Minibinder design against the Leptospira WHG domain protein

The target was the WHG domain protein from Leptospira: MIQERRKVKKGYHHGNLREAILNESIVWIRKKGVESLSLREIAKKIGVTHSAPNKHFAKKESLLASLIEMGFEQFKQALIEGKKDIIKNPKEAFIGMGVAYVKFANENPEIYRLMFSNHIDDISAYPACEKAGFEAFEVLLSTVILLQDKGIIKKGDPKEISYLIWSFTHGYVMLQLDKRLSGIESKQKQPMTKAHEESLFENLMNHMGLGLLV

The starting binder was: SGGMFDHKMLKLGKSLSKPEQIALYDEAMRQYAKVDKKTYAEVRKIDKEFEESGLEGDEAFAELERKIREAFDKAMAEKDPIFEELQRKVAES

Predicted starting complex, target first:
């Protein structure tokens, strides 16, 4: 009886009901979309009472804010990992950060779209979510500051330059997720590898002017 | 957009119409710019010190990122009272 109750709770209590709800919500969004997401259906899926999620999420918007927060935290960590050689190999690490950006979006397309959507009316109502977004952007900002100091990126307001880089990369990613780049990718004679993805992204960055004369 | 730099300040600025309120906003933005300039100088110092240390590996890089995070967290803490004072002054006008 105790073991069976632990097993049932373990099915929806991997030590954290909140995380179980978040993980199942990601699966739901992938299969059925964000508009159909509900706390009640998630509770049913994980085997808890329909009211149990309300201990962690007052409403759907609260759940969406928490998913966005988790998305930005994971995104931040991916960017940090992609740039970890930044001091010794700054150009290579900058490209690596851009590749990590694109890889994150391709591996997490539903969460990526949600992170930049209009589903949250007032983000200031969710300070942890807002802070997670700031922190992810600050990884890029600190990188721009370093690259400017090394003469690799032109001088100027590092925040404005960061917005330029972000805007380009976001546009590339959205075109890719919407399959507007499939014709270019499908003409490759070899299987897509990490090196091929890096080369395509790097070539597009150079055309946009980030690698051109300042 | 949603959750980017200085969102609260930009949102407040868009709501202002009186010249005295706009002047208060412009001064708060100048104070923000001073915080940013100081923070960027601190980040440059952190980067330079770490490069000069010769430290390498995952643990050293994690420490670098932690120090950079602390610099931005301090900047946010310095900006909070600037925004709160602006809010108070706008509400009084």
């Amino acid at each position: 009886m105790i073991q069976e109750r632990r097993k049932v709770k373990k099915g929806y209590h991997h030590g954290n009901l909140r995380e179980a709800i978040l993980n199942e919500s990601i699966v739901w969004i992938r299969k059925k979309g964000v508009e159909s997401l509900s706390l009640r259906e998630i509770a049913k899926k994980i085997g808890v009472t329909h009211s149990a999620p309300n201990k962690h999420f007052a409403k759907k918007e609260s759940l969406l804010a928490s998913l966005i927060e988790m998305g930005f935290e994971q995104f931040k960590q991916a960017l940090i990992e992609g740039k970890k050689d930044i001091i010794k190999n700054p150009k290579e690490a900058f490209i690596g950060m851009g590749v990590a950006y694109v890889k994150f979006a391709n591996e997490n397309p539903e969460i990526y779209r949600l992170m930049f959507s209009n589903h949250i009316d007032d983000i200031s109502a969710y300070p942890a979510c807002e802070k997670a977004g700031f922190e992810a952007f600050e990884v890029l900002l600190s990188t721009v500051i370093l690259l400017q100091d090394k003469g690799i990126i032109k001088k100027g307001d590092p925040k404005e330059i960061s917005y330029l880089i972000w805007s380009f990369t976001h546009g590339y990613v959205m075109l890719q997720l919407d399959k507007r780049l499939s014709g270019i990718e499908s003409k490759q004679k070899q299987p897509m590898t990490k090196a091929h993805e890096e080369s395509l992204f790097e070539n597009l960055m150079n055309h946009m002017g980030l690698g051109l004369l300042v | 957009s949603g959750g980017m730099f200085d969102h609260k300040m930009l949102k407040l600025g868009k709501s202002l119409s009186k010249p005295e309120q706009i002047a208060l906003y412009d001064e708060a933005m100048r104070q923000y710019a001073k915080v940013d300039k100081k923070t960027y100088a601190e980040v440059r110092k952190i980067d330079k010190e770490f490069e000069e240390s010769g430290l390498e590996g995952d643990e050293a890089f994690a420490e670098l990122e932690r120090k950079i995070r602390e610099a931005f967290d301090k900047a946010m803490a310095e900006k909070d009272p600037i925004f709160e004072e602006l809010q108070r002054k706008v509400a009084e006008s």

All structures and binding outcomes here came from computational prediction, and none was measured.

Round 1. Phe61→Asp replaced a ring in binder helix 3 that lay against target Ile80, Lys83 and Lys84. The binder ended up with better predicted binding and became the incumbent. Asp61 hydrogen-bonded to the backbone of target Asp85, despite their like charges. A small polar group may have suited this charged loop better than a phenyl ring.

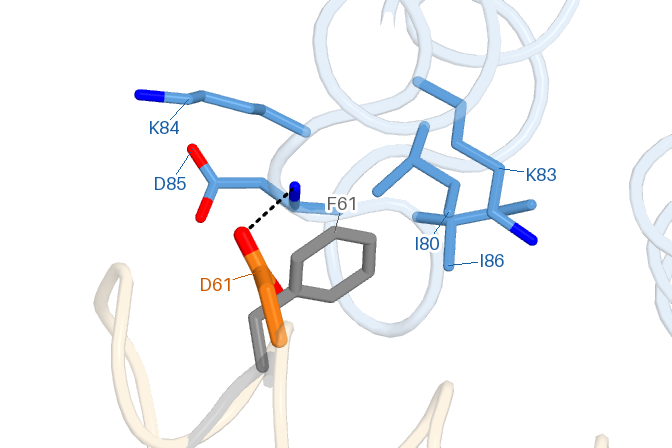
Phe61→Asp near target Ile80, Lys83, Lys84 and Asp85, with the old side chain gray, the new one orange and target residues blue. Dashes in these pictures mark polar contacts in a single prediction; the description keeps to bonds found in a majority of the models.

Round 2. Met4→Val + Phe72→His changed a binder loop residue touching target Tyr163 and Trp166, and a helix 3 residue touching target Glu138 and Leu141. In the prediction, the mutant looked like a large step backward. It could not be placed reliably on the target, so its contacts were unknown. Lost hydrophobic surface at either position could have been responsible.

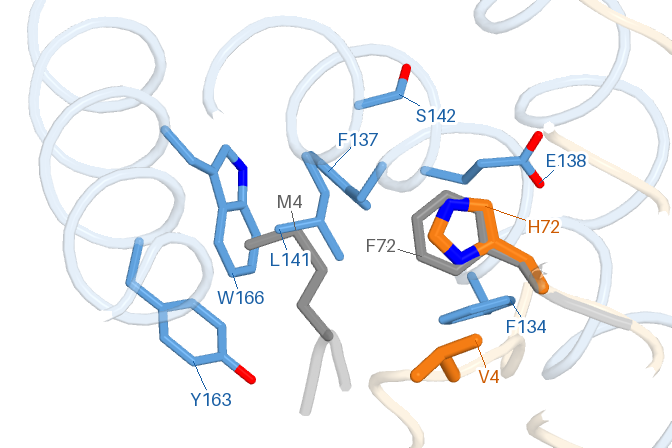
Met4→Val + Phe72→His overlaid on the earlier pose, with target Glu138, Leu141, Tyr163 and Trp166.

Round 3. Arg69→Met removed a charge from binder helix 3, where the arginine rested against target Glu135 and Glu138. The computed effect on binding was unfavorable. Met69 touched target Glu138 and Val139, but a neutral side chain probably complemented this acidic patch less well.

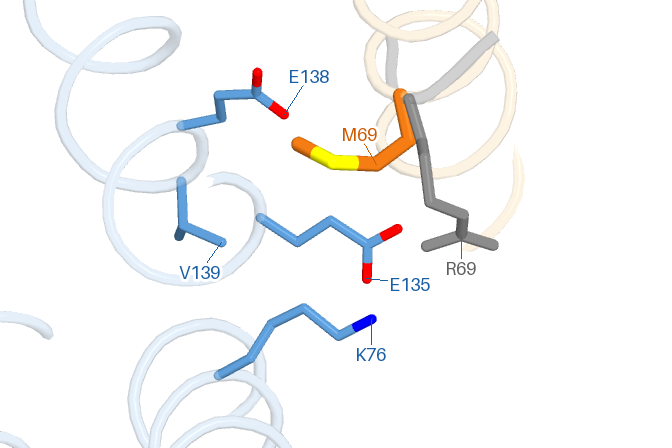
Arg69→Met beside target Glu135, Glu138 and Val139.

Round 4. Lys8→Gly + Asp47→Tyr altered binder helices 1 and 2, where Lys8 grazed target Glu130 and Asp47 touched target Leu146. The predicted affinity trailed that of the incumbent. Tyr47 reached target Ile87, Ser142 and Leu146 and hydrogen-bonded to the Ser142 backbone, while Gly8 made no lasting contact. The binder shifted, and its Asp6 and His7 lost contact with target Lys159 and Ile123, respectively. Glycine may have loosened helix 1, though this round did not separate the mutations.

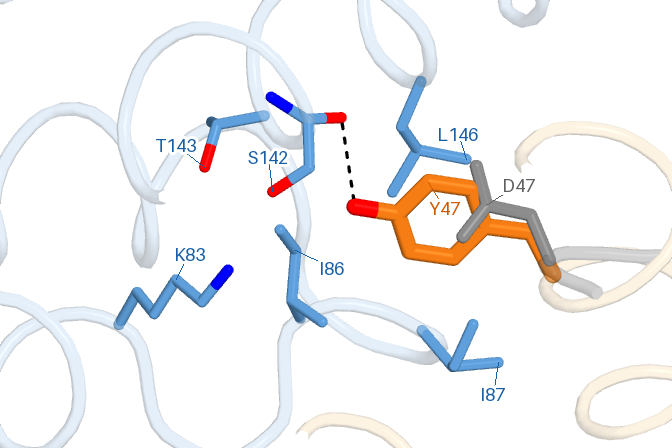
Asp47→Tyr among target Ile87, Ser142 and Leu146.

Round 5. Phe72→Tyr added a hydroxyl to the binder ring that sat against target Glu138 and Leu141. This mutation within the binding region was predicted to disfavor binding strongly, and no dependable model of the complex emerged. The site may have lacked room or a hydrogen-bond partner for a polar group, which would also fit the histidine result in round 2.

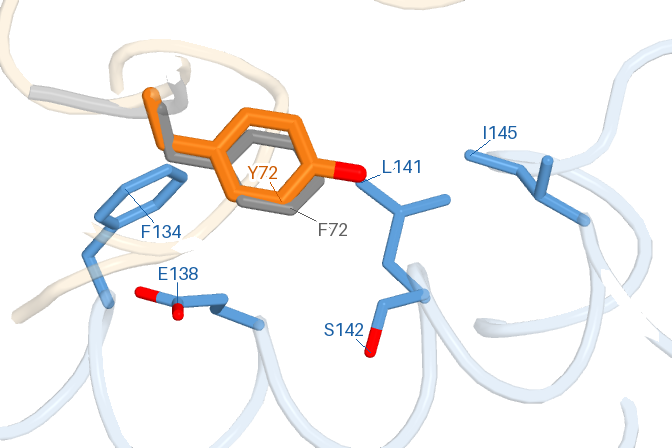
Phe72→Tyr overlaid on the earlier pose, with target Glu138, Leu141 and Ser142.

Round 6. Tyr40→His + Asp47→Tyr changed binder helix 2, where Tyr40 touched target Ile145 and Pro158, and Asp47 touched target Leu146. After these mutations, the binder was expected to bind tighter, and it became the incumbent, with Asp61 retained. His40 kept the same partners. Tyr47 spread across target Ile87, Ser142 and Leu146 and hydrogen-bonded to the Ser142 backbone. Its ring plausibly covered this largely nonpolar patch better than a carboxylate, but the same contacts had appeared in round 4, so the accompanying mutation evidently mattered.

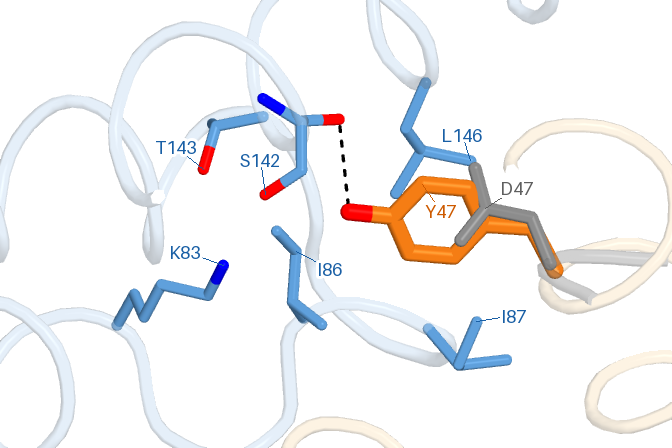
Asp47→Tyr with target Ile86, Ile87, Ser142 and Leu146.

Round 7. His40→Tyr + Tyr47→Arg restored the binder's original residue beside target Ile145 and Pro158 and replaced the ring covering target Ile87, Ser142 and Leu146. The binder ended up with far worse predicted binding. Tyr40 touched the same residues as His40. Arg47 still reached target Ile87 and Leu146 and formed a salt bridge with Asp149, but it lost the backbone hydrogen bond and approached the target's positive Lys150. Those costs may have outweighed the salt bridge, although position 40 could have contributed.

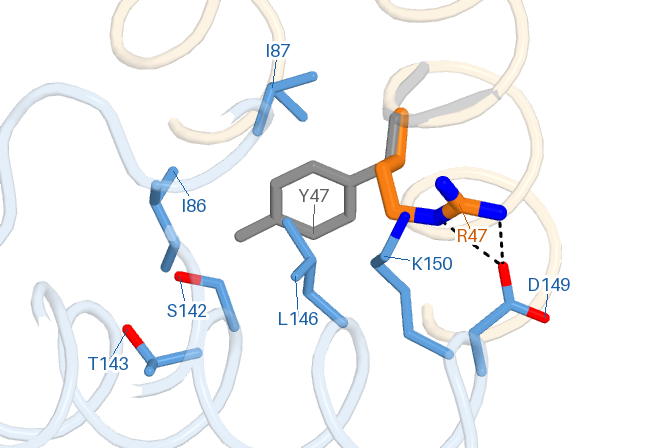
Tyr47→Arg near target Ile87, Leu146, Asp149 and Lys150.

Round 8. Ser17→Thr added a methyl group to a binder loop residue that had no consistent contact with the target. The modelled mutant looked like a wash and was not kept. Thr17 also stayed clear of the target, which probably explained the result.

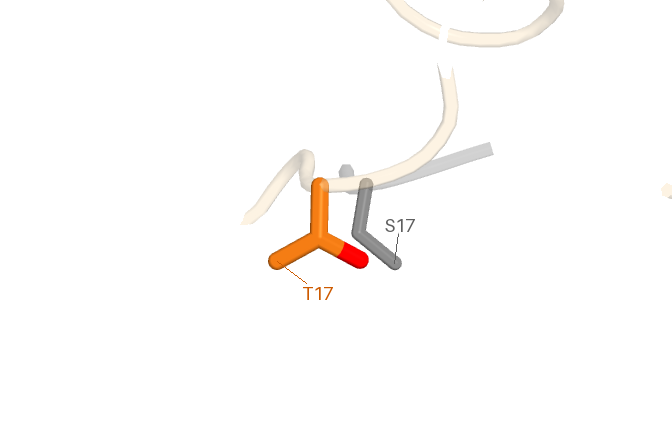
Ser17→Thr, with no target residue near enough to draw.

Round 9. Tyr47→Asp reverted the binder residue that contacted target Ile87, Ser142 and Leu146, leaving His40 in place. The computed effect was strongly unfavorable. Asp47 touched target Leu146, made no hydrogen bond to Ser142 and sat near the target's negative Asp149. Binder His40 also lost contact with target Pro158. This single reversion isolated the importance of Tyr47 in the incumbent, probably a combination of nonpolar coverage and hydrogen bonding.

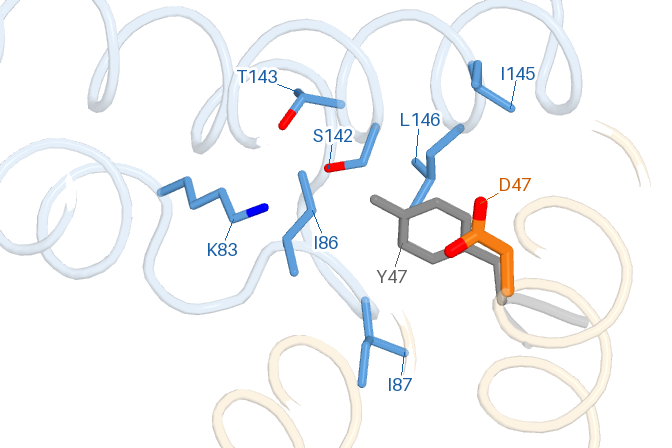
Tyr47→Asp beside target Ile87, Ser142 and Leu146.

Round 10. Lys11→Tyr replaced a lysine in binder helix 1 that lay against target Asp122 and formed a salt bridge with it. The predicted affinity roughly equalled that of the incumbent, which stayed in place. Tyr11 still touched target Asp122, suggesting that the charge pair contributed little or that new packing made up for it.

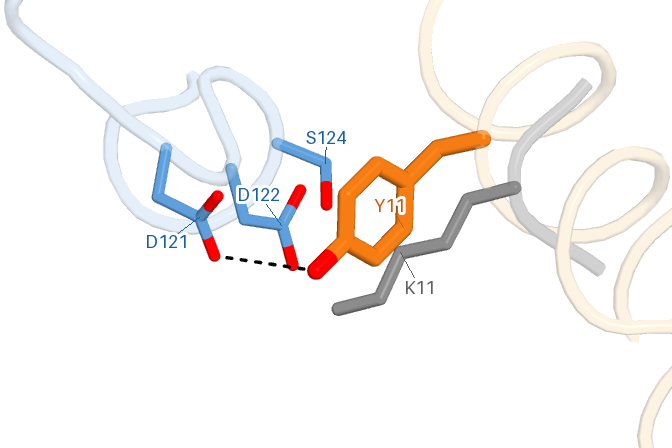
Lys11→Tyr near target Asp121, Asp122 and Ser124.

Round 11. Asp61→Glu lengthened the binder side chain that hydrogen-bonded to the backbone of target Asp85. The mutation had an essentially neutral influence on modelled binding and was not adopted. Glu61 kept both the bond and the nearby like charge, so either length apparently served.

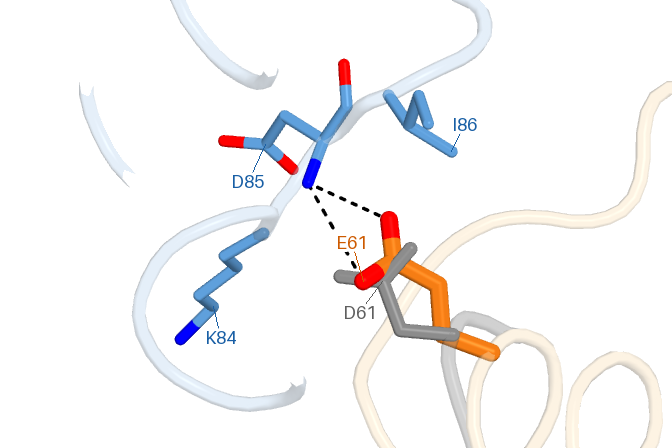
Asp61→Glu beside target Lys84, Asp85 and Ile86.

Round 12. Asp36→Tyr + Glu65→Asp changed acids in binder helices 2 and 3 that formed salt bridges with target Lys159 and Lys83, respectively. Glu65 also touched target Ile80. After these mutations, the binder was expected to bind about as before, and the incumbent stood. Tyr36 only brushed target Lys159, while Asp65 kept its salt bridge but no longer reached target Ile80. The lost interactions therefore seemed dispensable.

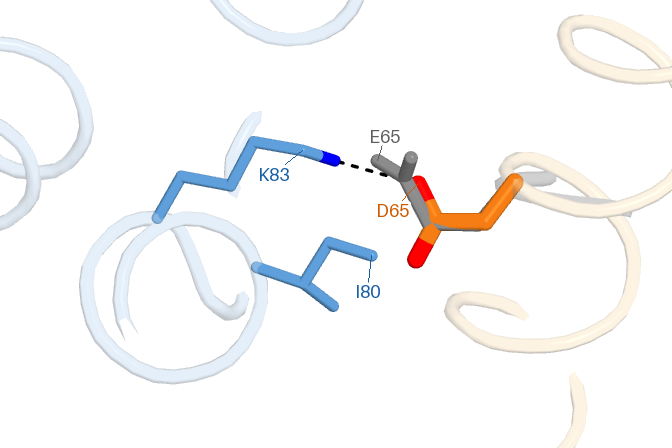
Glu65→Asp with target Ile80 and Lys83.

Round 13. Asp36→Gln neutralized the binder residue paired with target Lys159. The binder ended up with about the same predicted binding, so Asp36 was retained. Gln36 hydrogen-bonded to that lysine instead. As in round 12, a negative charge here appeared unnecessary.

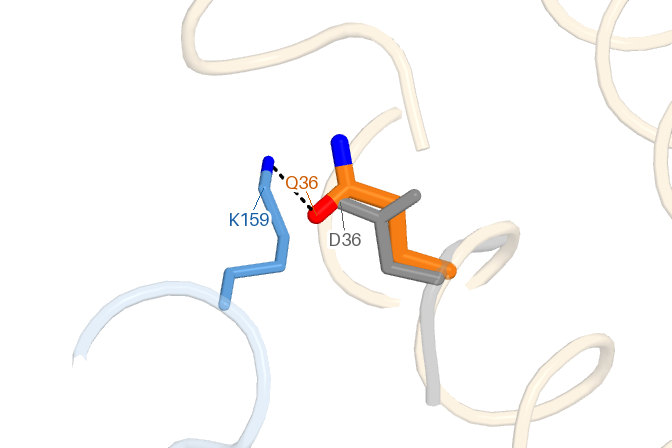
Asp36→Gln next to target Lys159.

Round 14. His40→Phe + Met76→Leu changed a binder helix 2 residue touching target Ile145 and Pro158, and a helix 3 residue touching target Lys131 and Phe134. The mutant looked like a major step backward in predicted binding. Phe40 added contacts with target Leu141 and Lys159, but Leu76 only skimmed target Phe134 and Glu138. The binder shifted, and its Met4 left target Trp166. The branched leucine may have lacked methionine's reach, or the phenyl ring may have reseated helix 2. Neither mutation was tested alone.

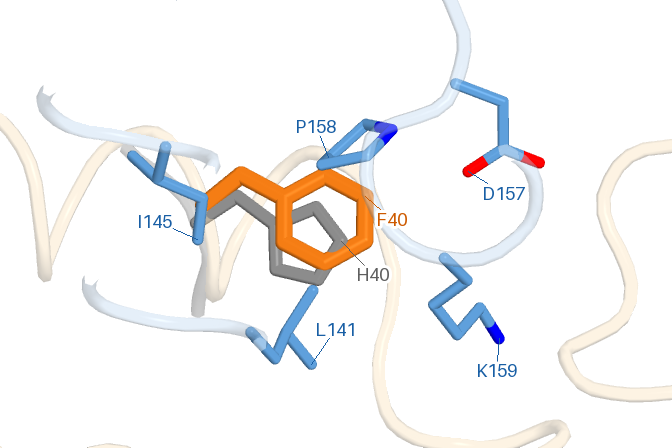
His40→Phe among target Leu141, Ile145, Pro158 and Lys159.

Round 15. Asp6→Gly removed a binder loop carboxylate that lay near the like charge of target Glu130. There was no appreciable computed effect, and the mutation was not kept. Gly6 made only glancing contact with target Glu130 and Phe134. Any repulsion it relieved was probably weak, or was offset by greater loop flexibility.

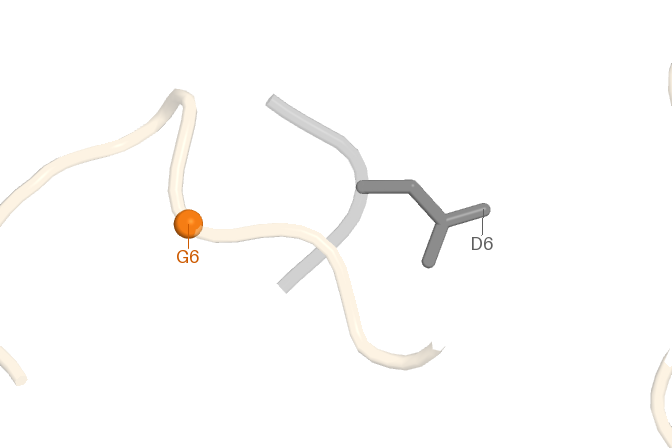
Asp6→Gly, with the old binder overlaid on the new pose and no target residue near enough to draw.

Round 16. Arg44→Asn shortened a side chain in binder helix 2 that rested on target Ile145 and Asp149. The predicted affinity about matched that of the incumbent, which was retained. Asn44 touched only target Asp149, suggesting that arginine's length and charge added little here.

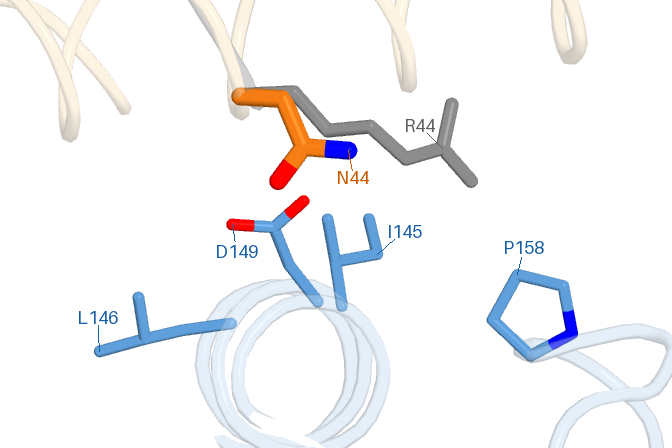
Arg44→Asn near target Ile145, Leu146 and Asp149.

Round 17. Glu51→Pro replaced a binder helix 2 residue that touched target Ile87 and formed a salt bridge with target Lys150. Its influence on modelled binding was roughly neutral, and the incumbent stood. Pro51 lost the salt bridge and scarcely reached target Ile87. Proline often disrupts helices, and the contacts did not explain why it was tolerated.

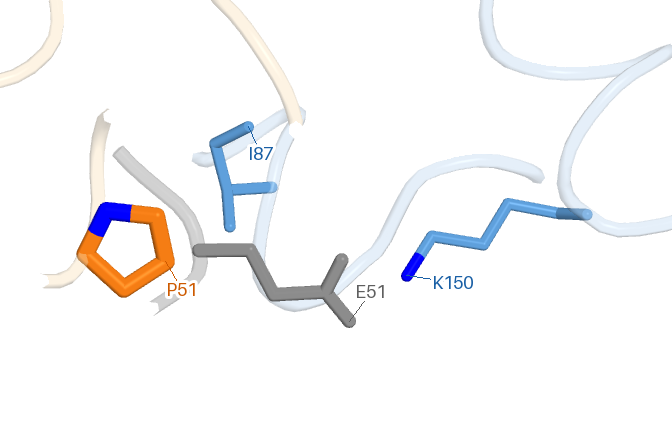
Glu51→Pro beside target Ile87 and Lys150.

The best design overall was the incumbent from round 6, carrying Tyr40→His + Asp47→Tyr + Phe61→Asp. Its predicted binding was far better than that of the starting binder, and its interface was modelled with confidence.

Its sequence was: SGGMFDHKMLKLGKSLSKPEQIALYDEAMRQYAKVDKKTHAEVRKIYKEFEESGLEGDEADAELERKIREAFDKAMAEKDPIFEELQRKVAES

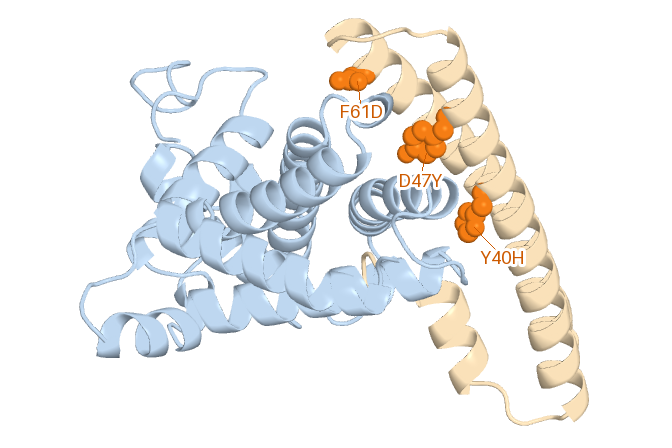
The final complex, with the target pale blue, the binder pale orange and the side chains changed by Tyr40→His + Asp47→Tyr + Phe61→Asp as orange spheres.

Against this target, the predictions favored tyrosine at binder position 47, covering target Ile87 and Leu146 and bonding to the Ser142 backbone, and phenylalanine at 72, against target Glu138 and Leu141. They preferred aspartate or glutamate to phenylalanine at binder position 61, by the target's Asp85 backbone, and arginine to methionine at 69, by target Glu135 and Glu138. Keeping binder Met4, Lys8, His40 and Met76 also looked prudent, although these were changed only in pairs. Tyr47 improved predicted binding only in the design that also had His40.

The individual salt bridges from binder positions 11, 36 and 51 appeared optional, and positions 6, 17, 44 and 65 tolerated the replacements tried. The predictions argued against a polar ring at binder position 72, a charged residue at 47 and loss of the arginine at 69. With less certainty, they also argued against glycine at 8 and the pairing of Phe40 with Leu76.